User: Here is the target, a TraB family protein from Euryarchaeota: MKEFLKVGDTNYIILGTAHVYEKSVIEVREAIREEKPDIVALELDPARLDALLHNDDRKPTLREMKDFGFKNALLLLFMSYLQKKISSDTGIMAGREMIEAAVEARSLGIPVALIDRDLRVTIQKLLEKVGFKEKVMILKDAILPDKEYSIDYVYENPVELVHEIKERYPFIFEVLVDERDRFMAENLKRIQKKKVLAIVGAGHVSGIKRYLGETDV

And here is the starting minibinder: SSLFEEFAEELEELLEQIFEEIDDDDDDLSDEEKELLKAYARQQVDEILSIFYDFYEGRLTYSELLDALDEFDERRKNGEEQYREFVDEVRQ

Co-folded model of the target and the binder:
Amino acid sequence: MKEFLKVGDTNYIILGTAHVYEKSVIEVREAIREEKPDIVALELDPARLDALLHNDDRKPTLREMKDFGFKNALLLLFMSYLQKKISSDTGIMAGREMIEAAVEARSLGIPVALIDRDLRVTIQKLLEKVGFKEKVMILKDAILPDKEYSIDYVYENPVELVHEIKERYPFIFEVLVDERDRFMAENLKRIQKKKVLAIVGAGHVSGIKRYLGETDV
Amino acid sequence: SSLFEEFAEELEELLEQIFEEIDDDDDDLSDEEKELLKAYARQQVDEILSIFYDFYEGRLTYSELLDALDEFDERRKNGEEQYREFVDEVRQ
């Protein structure tokens, strides 16, 4: 759950969330109060934070529809599918618990850093790596019954499900996990504080810790 | 054409490829079973298109779009049972 790492003069505490909203909120609040870090770093970007803070019940503007729009719609469907099939067991996609972390930190006078890559950049990189064949596979996974994959036992076990999806979409997992782990670790390295609490999805903990421990040689 | 129309055209092209793969499948599917599977796939794509159409028309917020997609995925967690229910309804 918590991983500790000292790099130079900085003590990093990496908290992985499980994306069960109520339980994750409790874990986040407790960690911030117990650790009393100099800064809290969150798996969020400024655009995602703004979207989460500004009332989800309003109708989208024409600009939002155009910028986020239907050119990304298949990936939104795929990300929803992945979040459902993966996030409950791996914590790859952080959610609204990050807002509660930001609120808690600010209420205690602790600064907040947003360390994730802009979601639109991540989506664009996926679109660049996802060709016609990959789109067919994504749509089939979203619409056909499970046995159509010729995998009789894919979903007997959540761990086996996660493994199969990582095997099936390696380039997609590289963009969603490995590149983001590196990006977040580089942002964590740029934080010049002695005690940093990083709150990320559980699926990012090991990779971030690994990249934080790498020398710059 | 509009951004929704471009998305719908892309899904149609992908669905056509899926239909070809169903037809070319060496599994034990009969011609009737292949047509039932294609009809099911069409129904699922139509539901996806309806959700995104509502979002494009401004009837859904972004959060509501994500909720609708989650509900779509929830209904599919027992995909074989859902498919059998579809087949039973069509055969009535």

Where do they meet?

Expert: The binder's three helices cover a largely hydrophobic target surface, including Phe70, Leu77, Leu139 and Ile143, bordered by lysines and loops. All structures and binding changes discussed here are computational predictions, not laboratory measurements. Each mutant is compared with the reference, the best design so far.

User: What does Leu37His/Arg76Glu do? Binder Leu37 rests on target Leu144 and Pro145, while binder Arg76 hydrogen-bonds to the target backbone from Ala142 to Leu144.

Expert: The calculation strongly disfavors it and finds no reliable binding arrangement. Glutamate cannot donate hydrogen bonds to backbone carbonyls as arginine can, which may explain the loss, though the histidine could share the blame.

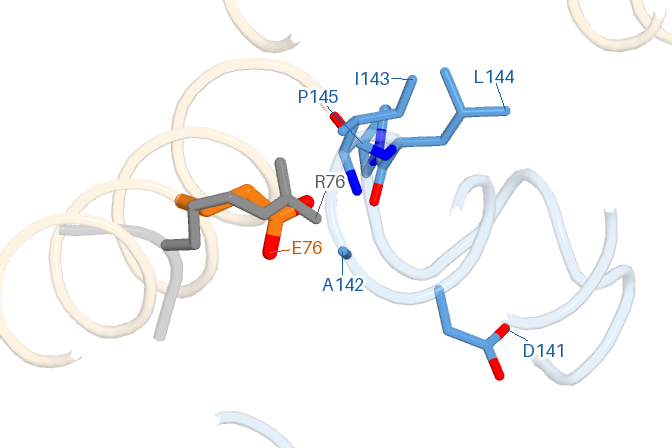
Arg76Glu is overlaid on the reference pose near target Asp141 to Pro145, with the old side chain gray, the new one orange and the target blue. These views use one predicted model apiece and draw its polar contacts as dashes; the discussion ignores those that don't recur across predictions.

User: And Asp70Leu, in the binder's third helix? The aspartate hydrogen-bonds to target Ser80.

Expert: It is predicted to be beneficial and becomes the reference. Leucine lies against target Ser80 and Gln83. Nonpolar contact here is probably worth more than a hydrogen bond that requires partly burying a charge.

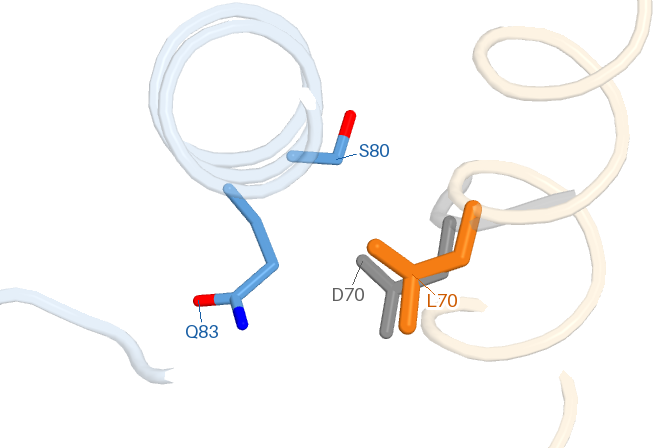
Asp70Leu is shown with target Ser80 and Gln83.

User: What about Phe7Tyr/Thr61Ser? Binder Phe7 contacts target Phe70 and Ala73, and binder Thr61 contacts target Asp57 and Arg58.

Expert: The pair is predicted to be harmful. Tyrosine keeps the same partners, but serine only grazes target Asp57. Losing threonine's methyl group may loosen the hold on that loop, although neither substitution is tested alone.

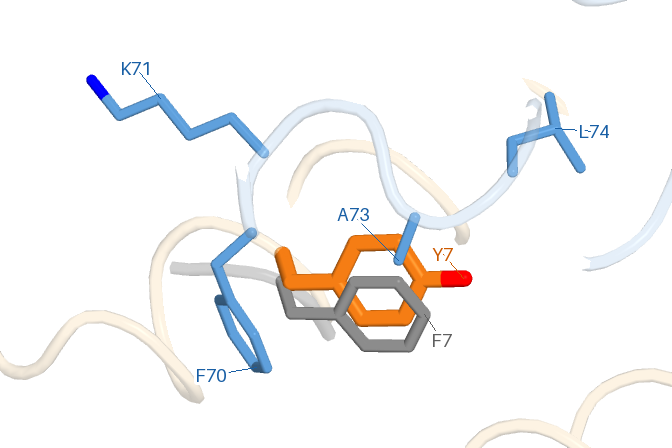
Phe7Tyr is shown with target Phe70, Lys71, Ala73 and Leu74.

User: How does Ala41Val/Phe55Val/Tyr62Leu fare? Binder Ala41 brushes target Ile143 and Leu144. Both aromatics touch target Pro60 and Phe68, with Phe55 also reaching target Met65 and Tyr62 bonding to the backbone of target Glu64.

Expert: This mutant is disfavored by the calculation. On the binder, Val41 adds little, Val55 is left skimming target Lys66, and Leu62 meets target Met65 and Phe68. Neither smaller replacement reaches target Pro60, suggesting that this patch needs the bulk of the rings.

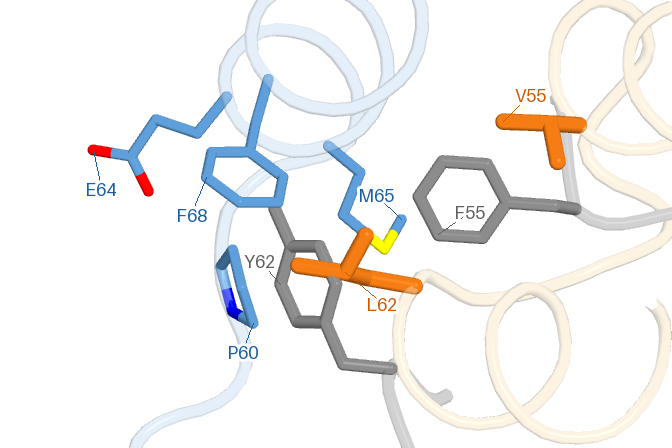
Tyr62Leu and Phe55Val are shown with target Pro60, Glu64, Met65 and Phe68.

User: Take Leu37Arg/Tyr40Phe/Asp73Tyr. Binder Leu37 touches target Leu144 and Pro145, and Tyr40 shares that proline. Binder Asp73 hydrogen-bonds to target Ser80 and the Tyr81 backbone, and touches Lys84.

Expert: Together they are predicted to be helpful, and all are carried forward. Binder Arg37 bonds to the backbone of target Pro145, while Phe40 stays against its ring. Binder Tyr73 spans target Leu77, Ser80, Tyr81, Lys84 and Ala142, bonding to the Leu77 backbone. Filling that space is a plausible source of the gain, but no substitution is isolated.

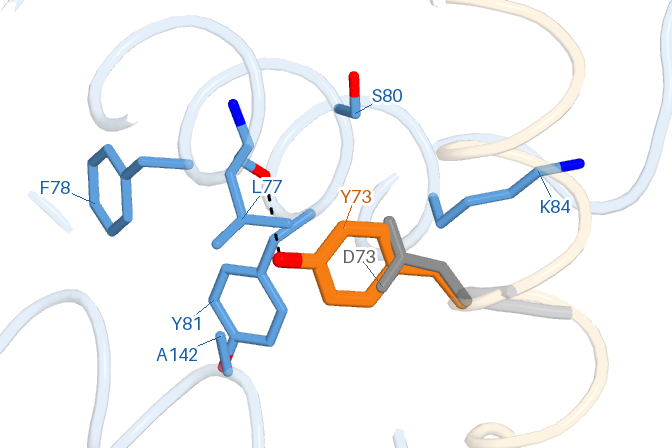
Asp73Tyr is shown with target Leu77, Phe78, Ser80, Tyr81, Lys84 and Ala142.

User: What happens with Gln17Lys/Asp26Met? Binder Gln17 lies on target Phe132 and Val136, whereas binder Asp26, in a loop, has no lasting partner.

Expert: The predicted effect is neutral, so the reference stays. Lysine touches the same target residues, and methionine finds no stable contact to exploit.

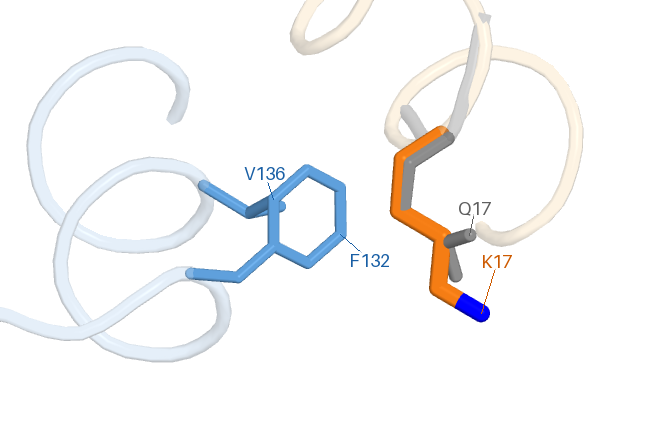
Gln17Lys is shown with target Phe132 and Val136.

User: And Gln17Lys alone, at that same contact?

Expert: It is predicted to be harmless, but brings no gain and is not kept. Target Phe132 and Val136 probably meet the side chain's hydrocarbon stem, which both glutamine and lysine provide.

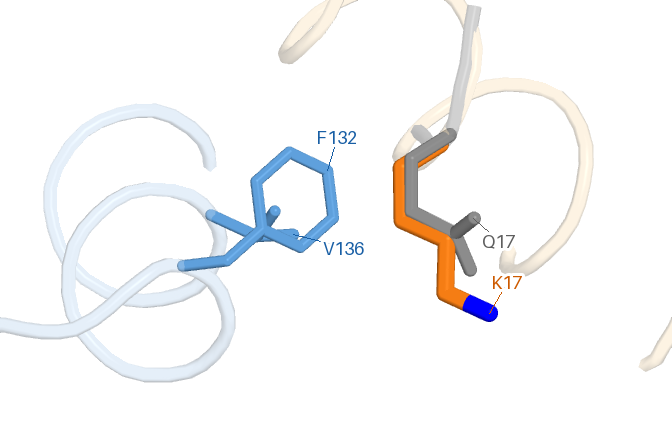
The single substitution Gln17Lys is shown beside target Phe132 and Val136.

User: Consider Phe7Tyr/Val45Glu/Arg59Ile. Binder Phe7 sits on target Phe70 and Ala73, while binder Val45 and Arg59 only graze target Ile143 and Lys59, respectively.

Expert: The calculation is indifferent, leaving the reference unchanged. Tyrosine contacts target Gly69 and Phe70, and the other two positions remain marginal. Its apparent tolerance here hints that Thr61Ser causes the loss in Phe7Tyr/Thr61Ser, though the backgrounds differ.

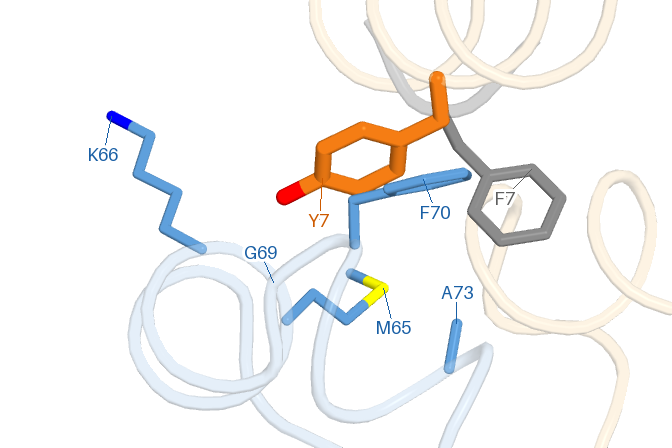
Phe7Tyr is shown with target Met65, Lys66, Gly69, Phe70 and Ala73.

User: What of Tyr73Leu/Lys77Glu? Binder Tyr73 bridges target Leu77, Tyr81 and Ala142, among others, and binder Lys77 lightly touches target Lys84, Ile151 and Asp152.

Expert: A large deleterious effect is predicted. Leucine retains only target Ser80 and Tyr81, losing tyrosine's reach and hydrogen bond. Binder Glu77 forms a salt bridge with target Lys84, but binder Glu74 loses its own. The smaller side chain at 73 is a likely cause, though the charge reversal may contribute.

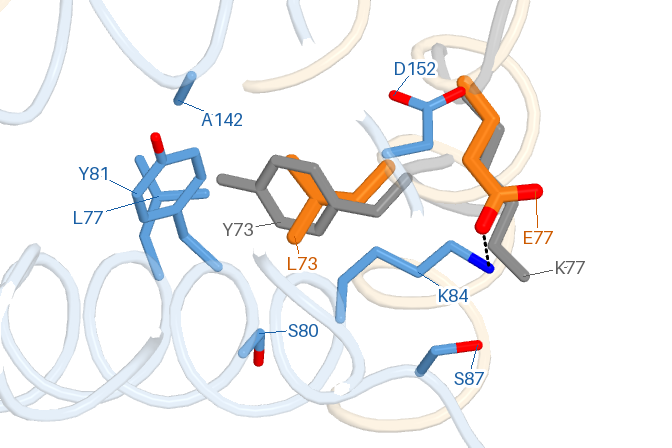
Tyr73Leu and Lys77Glu are shown with target Leu77, Ser80, Tyr81, Lys84, Ala142 and Asp152.

User: How about Phe7His/Glu74Met/Arg76Lys? Binder Phe7 contacts target Phe70 and Ala73, binder Glu74 pairs with target Lys84, and binder Arg76 bonds to the backbone of target Ala142 and Ile143.

Expert: This combination is predicted to be very harmful. Histidine touches target Gly69 and Phe70, bonding to the latter's backbone. Methionine reaches target Lys84 without a salt bridge, and binder Lys76 holds nothing consistently. Positive charge alone may not replace arginine's branched hydrogen-bonding group, but any of the three could be responsible.

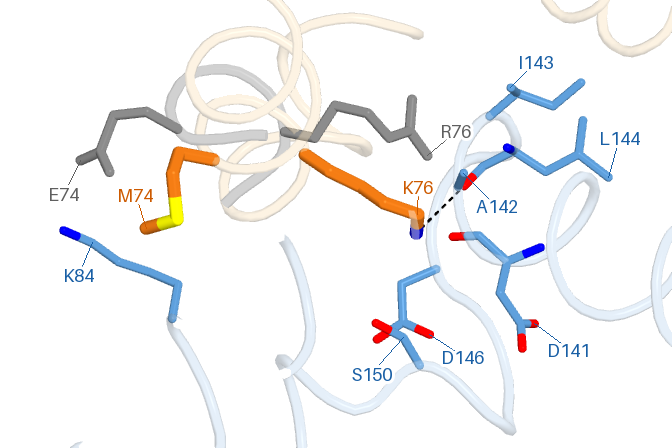
Arg76Lys and Glu74Met are shown with target Lys84, Asp141 to Leu144, Asp146 and Ser150.

User: What does Tyr56Phe/Gly58Glu/Phe72Val do? Binder Tyr56 touches target Met65. Binder Gly58 skims target Lys59 and Met65, and binder Phe72 skims target Ala142.

Expert: The calculation disfavors it. Binder Phe56 contacts target Leu62 and Met65, while Glu58 and Val72 remain peripheral. The binder shifts position, and its Phe7 and Leu11 lose target Ala73 and Phe70, respectively. The local contacts do not explain that movement.

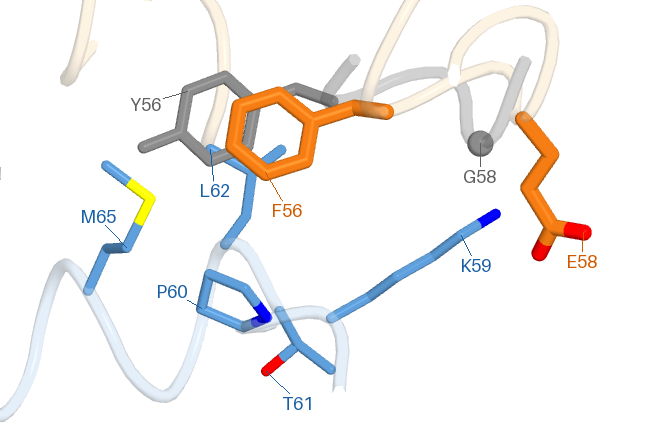
Tyr56Phe and Gly58Glu are shown near target Lys59 to Leu62 and Met65, with the old binder overlaid on the new pose.

User: And Leu11Arg? The binder's leucine lies between target Phe70 and Leu139.

Expert: It is predicted to be severely deleterious, with no dependable placement of the binder. A long, charged side chain presumably cannot be accommodated between these hydrophobic partners.

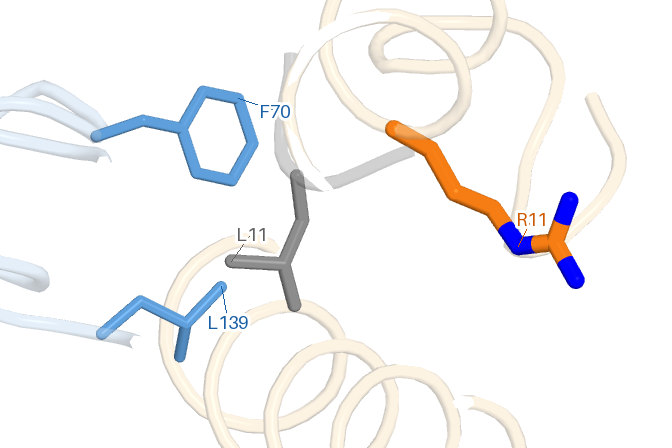
Leu11Arg is shown with target Phe70 and Leu139.

User: What about Glu10Leu/Gln44Thr? Binder Glu10 touches target Phe70 and forms a salt bridge with target Lys135. Binder Gln44 rests on target Ile143.

Expert: The pair is heavily disfavored by the calculation. Leucine keeps target Phe70 but forfeits the salt bridge, while threonine touches target Ile143 and bonds to its backbone. Binder Leu11 also loses both its partners, so the charge pair may help position the first helix, though Gln44Thr cannot be excluded.

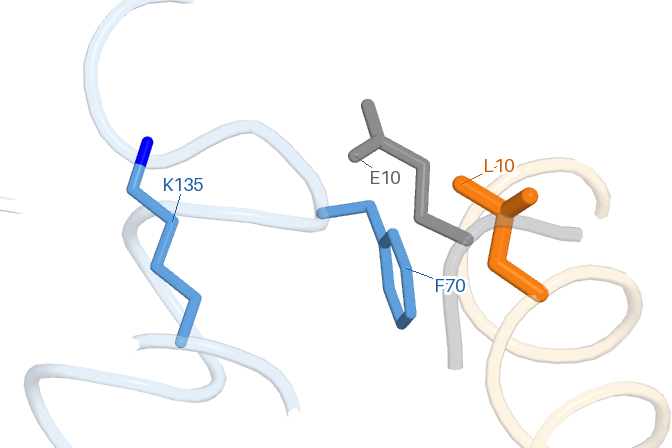
Glu10Leu is shown with target Phe70 and Lys135.

User: How does Leu11Ile/Ala41Leu/Glu80Val compare? Binder Leu11 contacts target Phe70 and Leu139, binder Ala41 target Leu144, and binder Glu80 target Pro145.

Expert: These substitutions are predicted to be neutral overall and are not adopted. Each keeps its partners, and binder Leu41 adds target Ile143. Unlike arginine, isoleucine seems to preserve the hydrophobic fit at position 11.

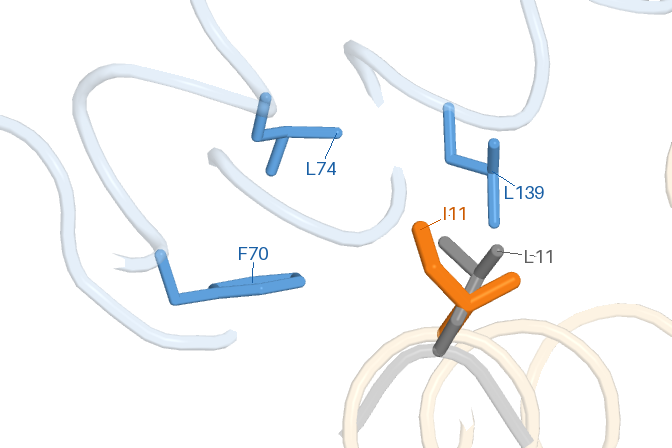
Leu11Ile is shown with target Phe70, Leu74 and Leu139.

User: And Gln17Lys/Tyr62Phe? Binder Gln17 contacts target Phe132 and Val136, and binder Tyr62 contacts target Pro60 and Phe68.

Expert: This mutant is favored by the calculation and becomes the reference. Both residues keep their partners. Since Gln17Lys alone is neutral, the gain probably comes from Tyr62Phe, perhaps with help from the pairing. The contacts do not show why, but a ring without a hydroxyl may suit this nonpolar patch.

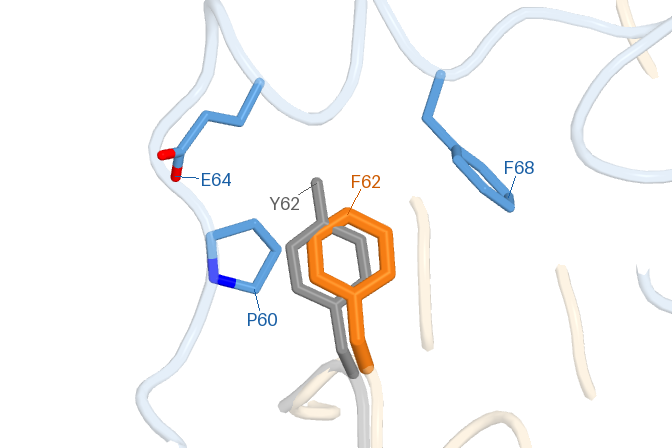
Tyr62Phe is shown with target Pro60, Glu64 and Phe68.

User: Which design is best overall?

Expert: That last mutant, which carries Gln17Lys/Leu37Arg/Tyr40Phe/Tyr62Phe/Asp70Leu/Asp73Tyr. The calculation favors it strongly over the start and models its interface confidently.

Its sequence is: SSLFEEFAEELEELLEKIFEEIDDDDDDLSDEEKELRKAFARQQVDEILSIFYDFYEGRLTFSELLDALLEFYERRKNGEEQYREFVDEVRQ

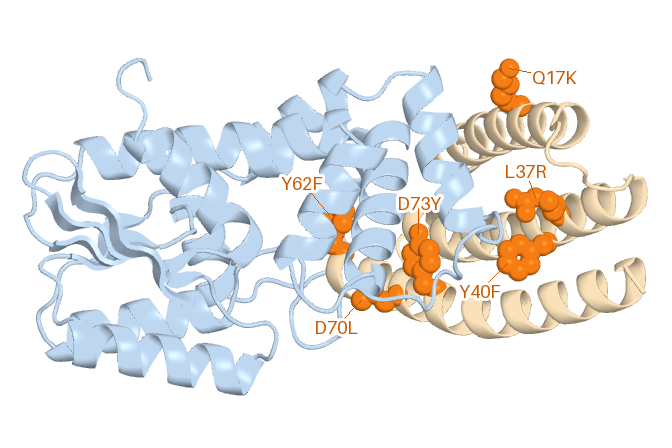
The final complex shows the target in pale blue, the binder in pale orange and the side chains that differ from the start as orange spheres.

User: What does this target want from a binder?

Expert: The predictions favor broad hydrophobic coverage secured by specific polar contacts. The clearest evidence supports leucine at binder position 70, against target Ser80 and Gln83, and an aliphatic residue at binder position 11, between target Phe70 and Leu139.

Combined substitutions suggest phenylalanine at binder positions 55 and 62, facing target Pro60 and Phe68, and tyrosine at binder position 73, reaching from target Leu77 to Ala142. They also support keeping binder Arg76 against the backbone near target Ala142, and binder Glu10 and Glu74 paired with target Lys135 and Lys84. Binder position 17 accepts glutamine or lysine.

The predictions argue against putting arginine at binder position 11 and, less directly, against shrinking the aromatics at 55, 62 and 73 or giving up those polar anchors.